Researcher: A glutamate on one of the target's strands sits against the backbone of an antibody loop, and I want to understand the site around it. The target is a bacterial DUF3850 domain-containing protein, and the binder is an Fv with a heavy chain (HC) and a light chain (LC), each numbered sequentially.

Target: MNHELKIWPQYFARVKDGTKTFEIRNNDRGFQMGDTVLLKEYVPTQVGEPGHYTGEYLARKVGYVYRAEGNSVVFSLMPLDWRVNE

Starting binder: VH: QVQLVQSGAEVKKPGSSVKVSCKASGGSFSRYAISWVRQAPGQGLEWMGGIFRDFGTTNYAQKFQGRVTITADESTSTAYMELSSLRSEDTAVYYCARVGPGNDDDEDYVVEGFSIWGQGTTVTVSS VL: QSALTQPASVSASPGQSITISCTGTSSDFDEDLPFSWYQQHPGKAPKLLIFDVNRRPSGVSHRFSGSKSGNTASLTISGLQAEDEADYYCASGGLIVPTVFGTGTKVTVL

In silico complex, binder last:
Amino acid sequence: MNHELKIWPQYFARVKDGTKTFEIRNNDRGFQMGDTVLLKEYVPTQVGEPGHYTGEYLARKVGYVYRAEGNSVVFSLMPLDWRVNE
Amino acid sequence: QVQLVQSGAEVKKPGSSVKVSCKASGGSFSRYAISWVRQAPGQGLEWMGGIFRDFGTTNYAQKFQGRVTITADESTSTAYMELSSLRSEDTAVYYCARVGPGNDDDEDYVVEGFSIWGQGTTVTVSS
Amino acid sequence: QSALTQPASVSASPGQSITISCTGTSSDFDEDLPFSWYQQHPGKAPKLLIFDVNRRPSGVSHRFSGSKSGNTASLTISGLQAEDEADYYCASGGLIVPTVFGTGTKVTVL
């Protein structure tokens, strides 16, 4: 299953440089191991300026999925060529 | 200004295949996804599938799964859609479309919608 | 994957306002997915009217506006003009998430 997620520039930079290897989200989308996520860099809405996409993207596979309290999930970000059964 | 230029009209027999090309000219192709949308005579728009540039990631509408293949050649800025096992109900105009920047001076924004469309390719499937 | 539901037709006189509804599921209306509206005149390719629910591309009249509430989006055309007579489609979907078009609405200017 494919997902697209907005991600703020400061977090996008950390996923891009490899220091942030996970995401925390509300599990209203049913993230599962092996799913593909497209992280879309998005500048959020500010007073007098609407939110917008910068045009920068990162693609990842959903790895390990941890179900947290409050309907939150944490999942690891794997390379796009990662395979679940390997 | 980016243009999507599609290959010409095709007349095909049932059971054959058709391959439609979509070439981007005058701008960036490689940062965006190309989708294929068809429209049968008198009918609405129907998304068939798309390809995302960076990894050749493809998605197909369930209706066309197994019959449609979408590919891209980044060196020529050309996407392709091949539909096999053609039937008379596949008679339609086939469009390629992509996400593009806005139409004004705001080059910092990416418009996430099909802002750039090809001219359409008529495919007629008849005996 | 079911098409988004739109009324088949809407008509009004020049100068009036119309609203076209578009209804789907909660996944069709995911806040992280783009939502857009298209205008199509006969024999022409579709044209993007609204992106990101309520944003107009450059060159699109301020008479067109969009909104969303729950699992329903709306396109409003104010000050209806003869050139607005066309088919209108909503769409939900993204770069790698499949796009779903609405069933289409024919707008007739009386």

Modeller: That is target Glu4, hydrogen bonded by the backbone of LC CDR3. Nearby, LC CDR1 meets target Lys6 and Arg29, HC CDR2 covers Leu38 and Tyr57, and HC CDR3 reaches Lys40 and Tyr53. All structures here are predicted, and every verdict on binding is computed from them, not measured. Each candidate is compared with the parent, the best design so far.

Researcher: What happens with HC glutamate 112 to aspartate, LC leucine 33 to isoleucine and LC isoleucine 96 to arginine?

Modeller: The modelled interaction gets far weaker, and no reliable pose emerges. In the parent, HC Glu112 pairs with target Lys40, LC Leu33 rests on Glu4, and LC Ile96 lies against Asn2, Glu4 and Leu38. A long, charged arginine may suit that partly greasy spot poorly, but the mutations cannot be separated.

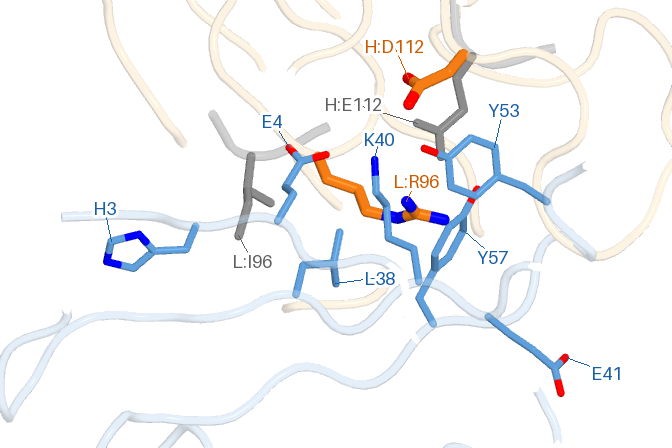
LC isoleucine 96 to arginine and HC glutamate 112 to aspartate, overlaid on the parent's pose near target Glu4, Leu38 and Lys40, with old side chains gray, new ones orange and target residues blue. These views use one predicted model apiece and draw its polar contacts as dashes; some don't hold up in repeat predictions, and the text doesn't count them.

Researcher: And LC proline 34 to aspartate, in CDR1?

Modeller: This strengthens the modelled interaction and becomes the parent. The proline only grazes target Lys40, and the aspartate has no consistent contact. However, LC Asp32 gains a hydrogen bond to the target's Lys6 backbone in place of packing there, and HC Phe55 reaches Tyr57. Removing proline's constraint may let the loop settle differently.

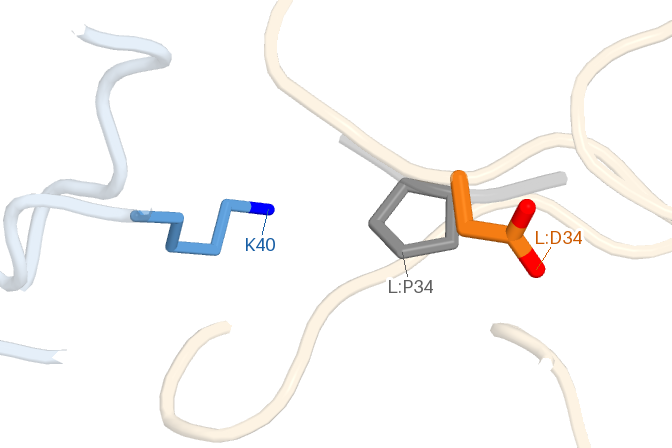
LC proline 34 to aspartate, beside target Lys40.

Researcher: What about HC aspartate 108 to threonine with LC glycine 94 to leucine, both in CDR3 loops?

Modeller: The modelled interaction weakens, so both are dropped. HC Thr108 newly touches target Gly55, while LC position 94 just brushes Glu4 either way. Other contacts form, but HC Phe52 leaves target Leu38 and Tyr57, and HC Glu112 comes off Tyr53. The lost packing may outweigh the gains.

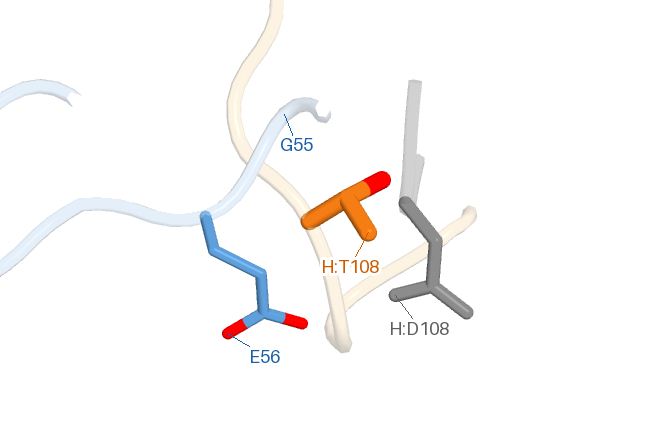
HC aspartate 108 to threonine near target Gly55 and Glu56, with the parent overlaid on the new pose.

Researcher: How does LC isoleucine 96 to phenylalanine fare?

Modeller: It makes the modelled interaction much weaker. The backbone still bonds to target Asn2 and Glu4, and the ring extends the packing to Thr36 and Ala59, although LC Arg55 slips off target Pro50. The contacts alone don't explain such a drop. Since arginine here also belongs to a much weaker candidate, I infer limited room for large side chains.

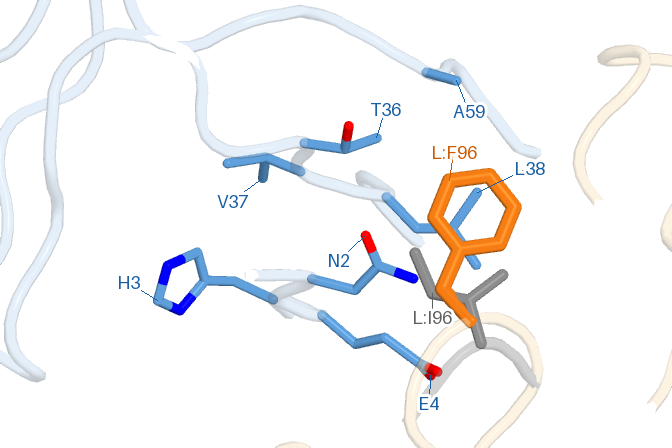
LC isoleucine 96 to phenylalanine, among target Asn2, Glu4, Thr36, Leu38 and Ala59.

Researcher: What does HC threonine 58 to isoleucine do, in CDR2?

Modeller: The modelled interaction gets stronger, and the mutation is carried forward. Neither side chain holds a contact with the target, but neighbouring HC Asn59 recovers a hydrogen bond to target Asn2. The effect is presumably indirect, through the loop's shape.

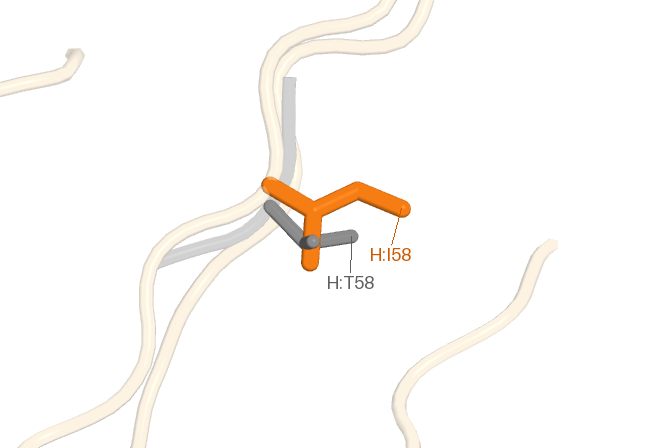
HC threonine 58 to isoleucine, with no target residue close enough to draw.

Researcher: Suppose LC CDR1 takes aspartate 30 to glutamine and aspartate 32 to serine.

Modeller: The modelled interaction becomes far weaker, and the parent stays. Both aspartates form salt bridges with target Arg29, which the neutral replacements cannot. LC Gln30 hardly reaches it, and LC Ser32 keeps the packing on target Leu5 but loses the bond to the Lys6 backbone. The pose also moves, suggesting that these acids together help anchor it.

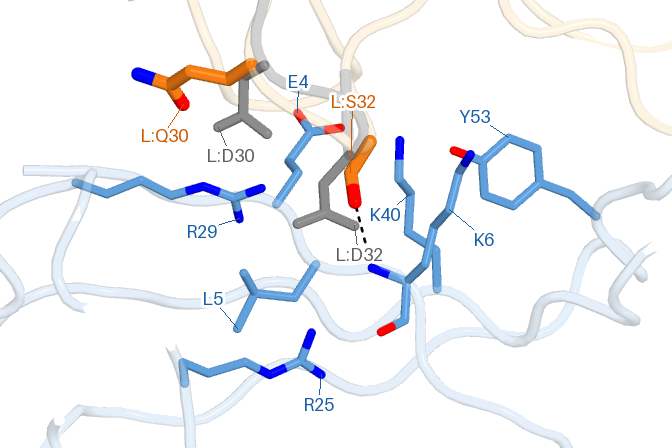
LC aspartate 30 to glutamine and aspartate 32 to serine, near target Leu5, Lys6, Arg25 and Arg29.

Researcher: What about HC glutamate 112 to tyrosine, in CDR3?

Modeller: The modelled interaction is about unchanged, so the parent stands. The glutamate bridges to target Lys40 and hydrogen bonds to Tyr53, but sits close to the like-charged Glu4. Tyrosine simply packs against Lys40 and Tyr53. Relief from repulsion may offset the lost bonds.

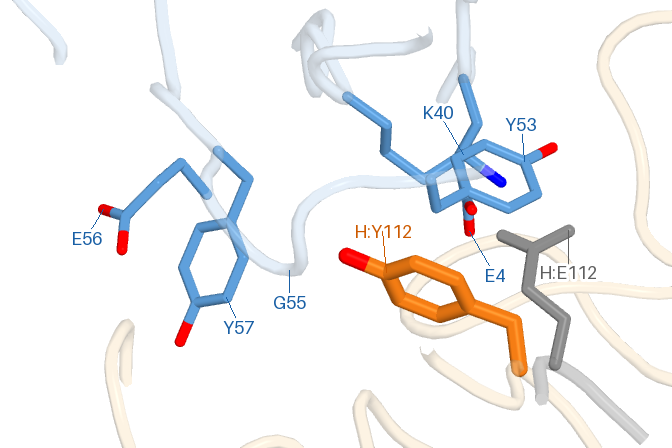
HC glutamate 112 to tyrosine, near target Glu4, Lys40 and Tyr53.

Researcher: And that same mutation with HC phenylalanine 55 to leucine and LC phenylalanine 29 to methionine?

Modeller: Together they give a stronger modelled interaction and a new parent. HC Phe55 spreads over target Leu38, Tyr57, Leu58 and Ala59, whereas leucine keeps only Ala59. HC Asp54 now bonds to and packs against Tyr57, and HC Pro101 meets Gly55. HC Tyr112 packs as it does alone, and LC position 29 has no lasting contact either way. As the tyrosine alone is neutral, the gain seems to need at least one of the other mutations.

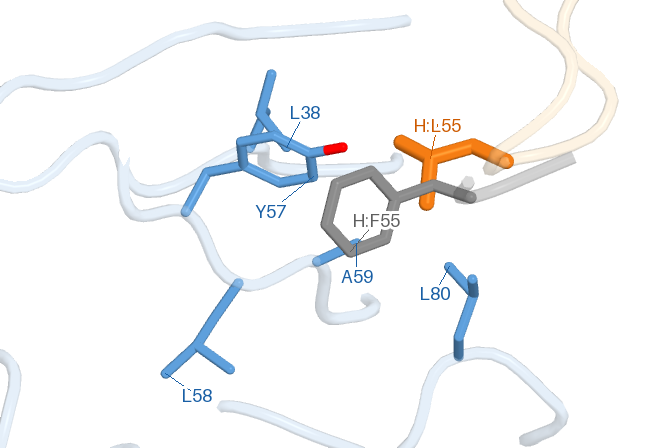
HC phenylalanine 55 to leucine, near target Leu38, Tyr57, Leu58 and Ala59.

Researcher: What comes of HC aspartate 54 to isoleucine, in CDR2?

Modeller: The modelled interaction holds level, and the aspartate stays. Isoleucine cannot make the side-chain hydrogen bond to target Tyr57 and only skims the ring, while HC Arg31 loses its bond to the Gly55 backbone. These bonds apparently add little overall, perhaps because water can replace them.

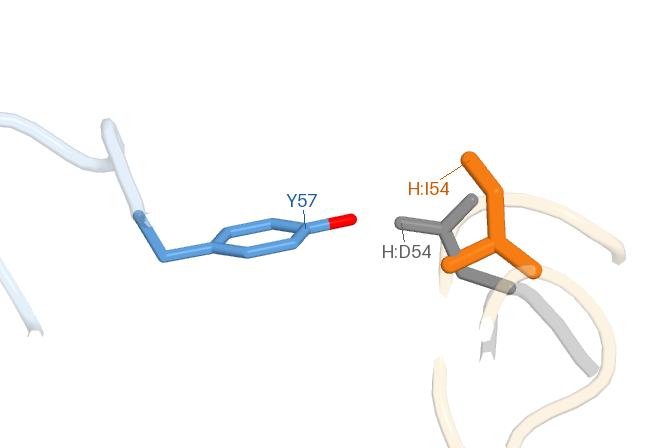
HC aspartate 54 to isoleucine, beside target Tyr57.

Researcher: How about LC aspartate 32 to alanine, aspartate 52 to glycine and leucine 95 to methionine?

Modeller: That candidate has a much weaker modelled interaction and is set aside. LC Asp32 bridges to target Arg25 and Arg29 and contacts Leu5 and Lys6, while alanine has only a backbone bond to Tyr53. LC Gly52 gives up the packing on Tyr53, and LC Met95 preserves leucine's contacts with Glu4 and Leu38. I suspect the lost salt bridges, though no mutation is isolated.

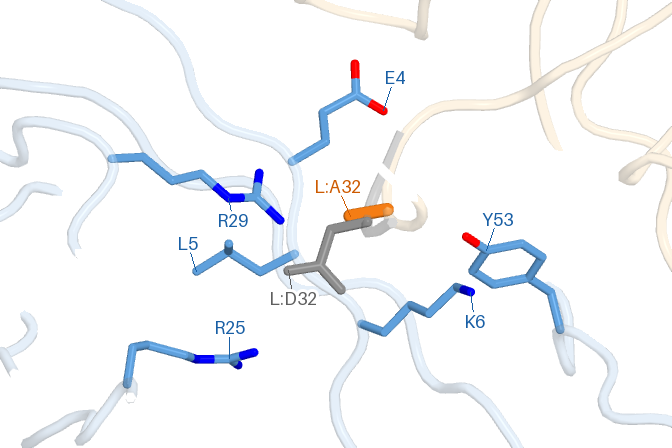
LC aspartate 32 to alanine, near target Leu5, Lys6, Arg25 and Arg29.

Researcher: Does HC tyrosine 109 to phenylalanine, in CDR3, change anything?

Modeller: The modelled interaction stays much the same, as does the parent. Either ring lies against target His52, so the hydroxyl looks dispensable.

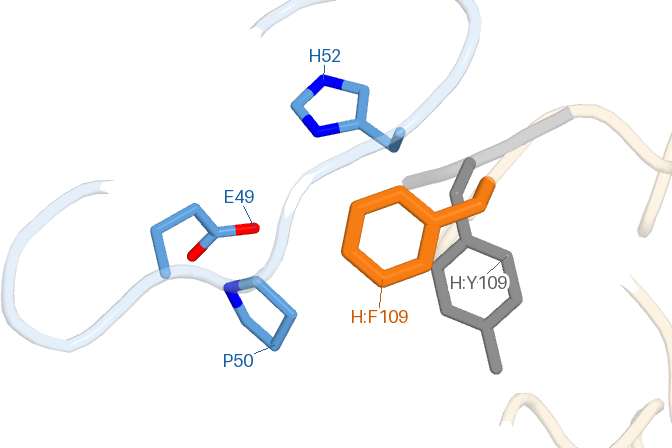
HC tyrosine 109 to phenylalanine, near target Glu49, Pro50 and His52.

Researcher: What about HC arginine 53 to proline in CDR2 with HC valine 99 to lysine in CDR3?

Modeller: A stronger modelled interaction results, and both join the parent. Neither position steadily touches the target, before or after. LC Arg55 gains a bond to the target's Pro50 backbone, LC Asp32 trades its Lys6 bond for packing, and LC Asp34 loses a bond to Tyr53. Those shifts don't clearly explain the gain, which may come from loop shape.

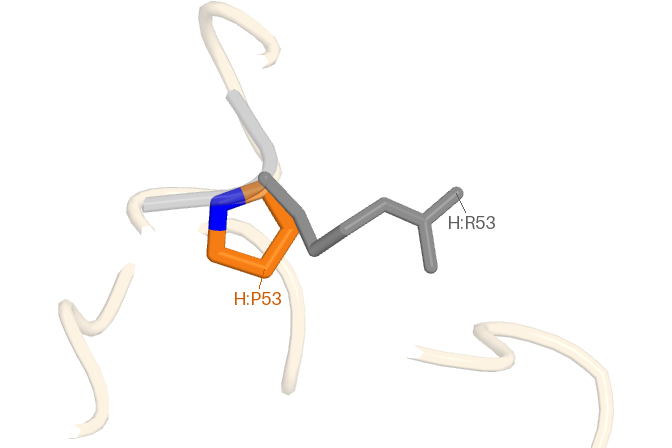
HC arginine 53 to proline, with no target residue within drawing range.

Researcher: And HC tyrosine 109 to aspartate?

Modeller: There is no real change in the modelled interaction, so tyrosine remains. Aspartate loses the packing on target His52, and LC Arg55 lets go of Pro50, while LC Asp32 regains its bond to the Lys6 backbone. Even the ring seems optional.

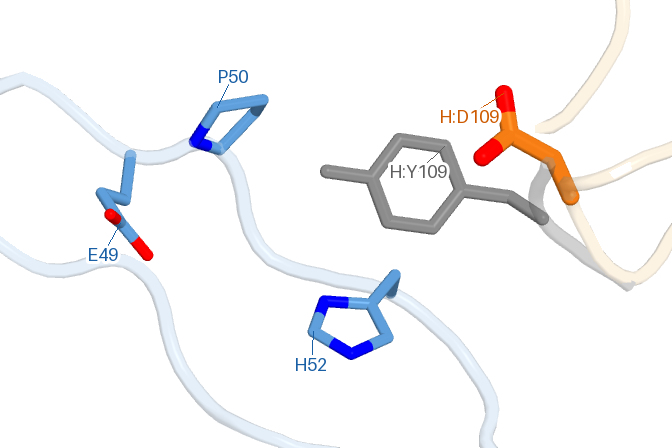
HC tyrosine 109 to aspartate, near target Glu49, Pro50 and His52.

Researcher: What does LC aspartate 52 to threonine do, in CDR2?

Modeller: It weakens the modelled interaction and is not kept. Aspartate packs against target Tyr53, which the branched threonine scarcely touches. LC Arg55 also loses its bonds to the target's Pro50 and Gly51 backbone, and HC Pro101 leaves Gly55. The aspartate may help seat the binder against this loop.

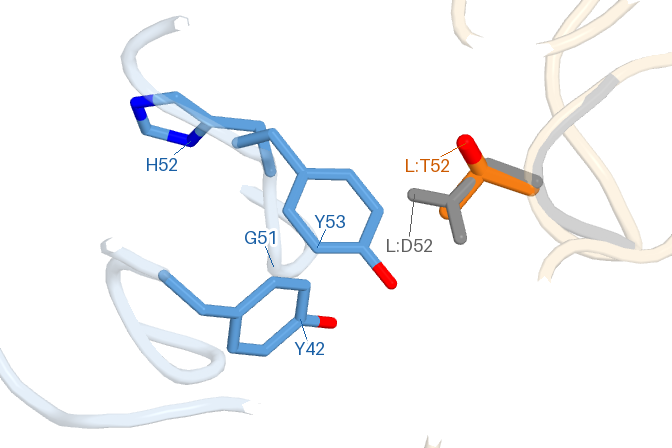
LC aspartate 52 to threonine, near target Tyr42, Gly51, His52 and Tyr53.

Researcher: How do HC phenylalanine 52 to leucine and HC tyrosine 109 to asparagine fare together?

Modeller: They leave the modelled interaction roughly where it is, and neither is adopted. HC Leu52 largely withdraws from target Tyr57, HC Asn109 misses His52, and LC Arg55 releases Pro50. In possible compensation, LC Leu95 reaches Tyr57, and hydrogen bonds to target Asn2 and Lys6 return.

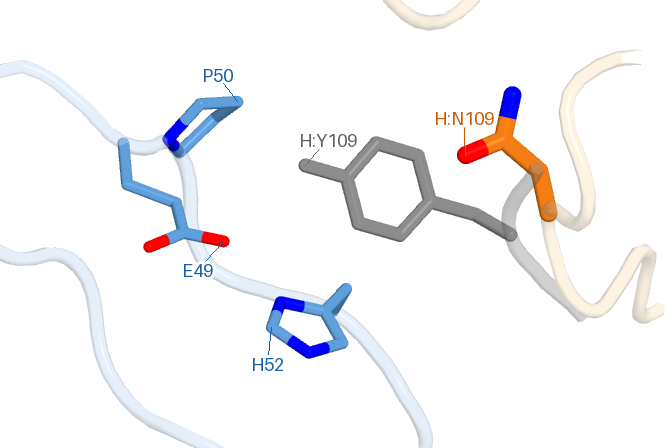
HC tyrosine 109 to asparagine, near target Glu49, Pro50 and His52.

Researcher: And HC tyrosine 109 to tryptophan?

Modeller: The modelled interaction is essentially the same, so the parent is retained. The larger ring rests on target His52 just as tyrosine does. With large, small and charged residues all tolerated, this contact probably contributes little.

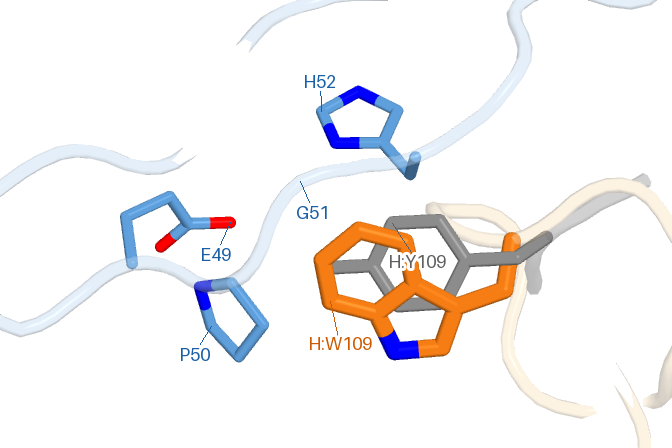
HC tyrosine 109 to tryptophan, near target Pro50, Gly51 and His52.

Researcher: Which design is best overall?

Modeller: The current parent, with a confidently predicted interface and a modelled interaction far stronger than the start's. It carries HC Pro53, Leu55, Ile58, Lys99 and Tyr112, plus LC Met29 and Asp34. In this structure, LC Asp34 forms a salt bridge with target Lys40, though it lies near Glu4.

Final binder: VH: QVQLVQSGAEVKKPGSSVKVSCKASGGSFSRYAISWVRQAPGQGLEWMGGIFPDLGTINYAQKFQGRVTITADESTSTAYMELSSLRSEDTAVYYCARKGPGNDDDEDYVVYGFSIWGQGTTVTVSS VL: QSALTQPASVSASPGQSITISCTGTSSDMDEDLDFSWYQQHPGKAPKLLIFDVNRRPSGVSHRFSGSKSGNTASLTISGLQAEDEADYYCASGGLIVPTVFGTGTKVTVL

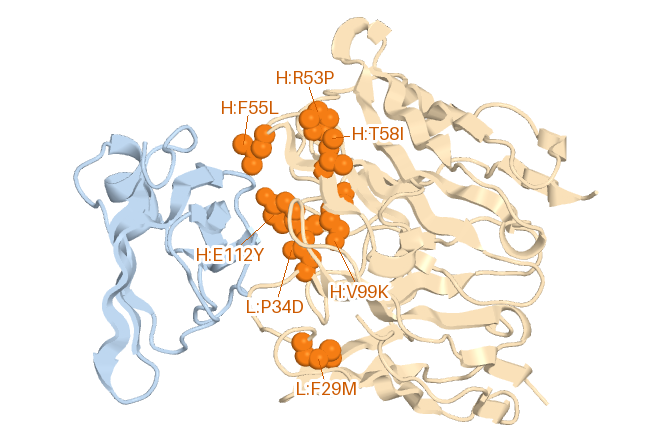
The final complex, with the target pale blue, the binder pale orange and side chains that differ from the start as orange spheres.

Researcher: So what does this target want from a binder?

Modeller: The predictions favor acids at LC 30 and 32 facing the target's Arg25 and Arg29 patch, and an LC CDR3 backbone that hydrogen bonds to Asn2 and Glu4, with a compact hydrophobic isoleucine at LC 96 against Leu38. They favor LC Asp52 against target Tyr53, with LC Arg55 bonding to that loop's backbone, and aspartate over proline at LC 34. HC 112 accepts glutamate or tyrosine beside target Lys40, while HC 54 and especially HC 109 are forgiving. Positions without direct contacts, such as HC 58, can also help.

They disfavor neutralizing the LC CDR1 aspartate pair, adding bulk at LC 96 and placing threonine at LC 52. Extra packing alone is a poor guide to predicted strength here.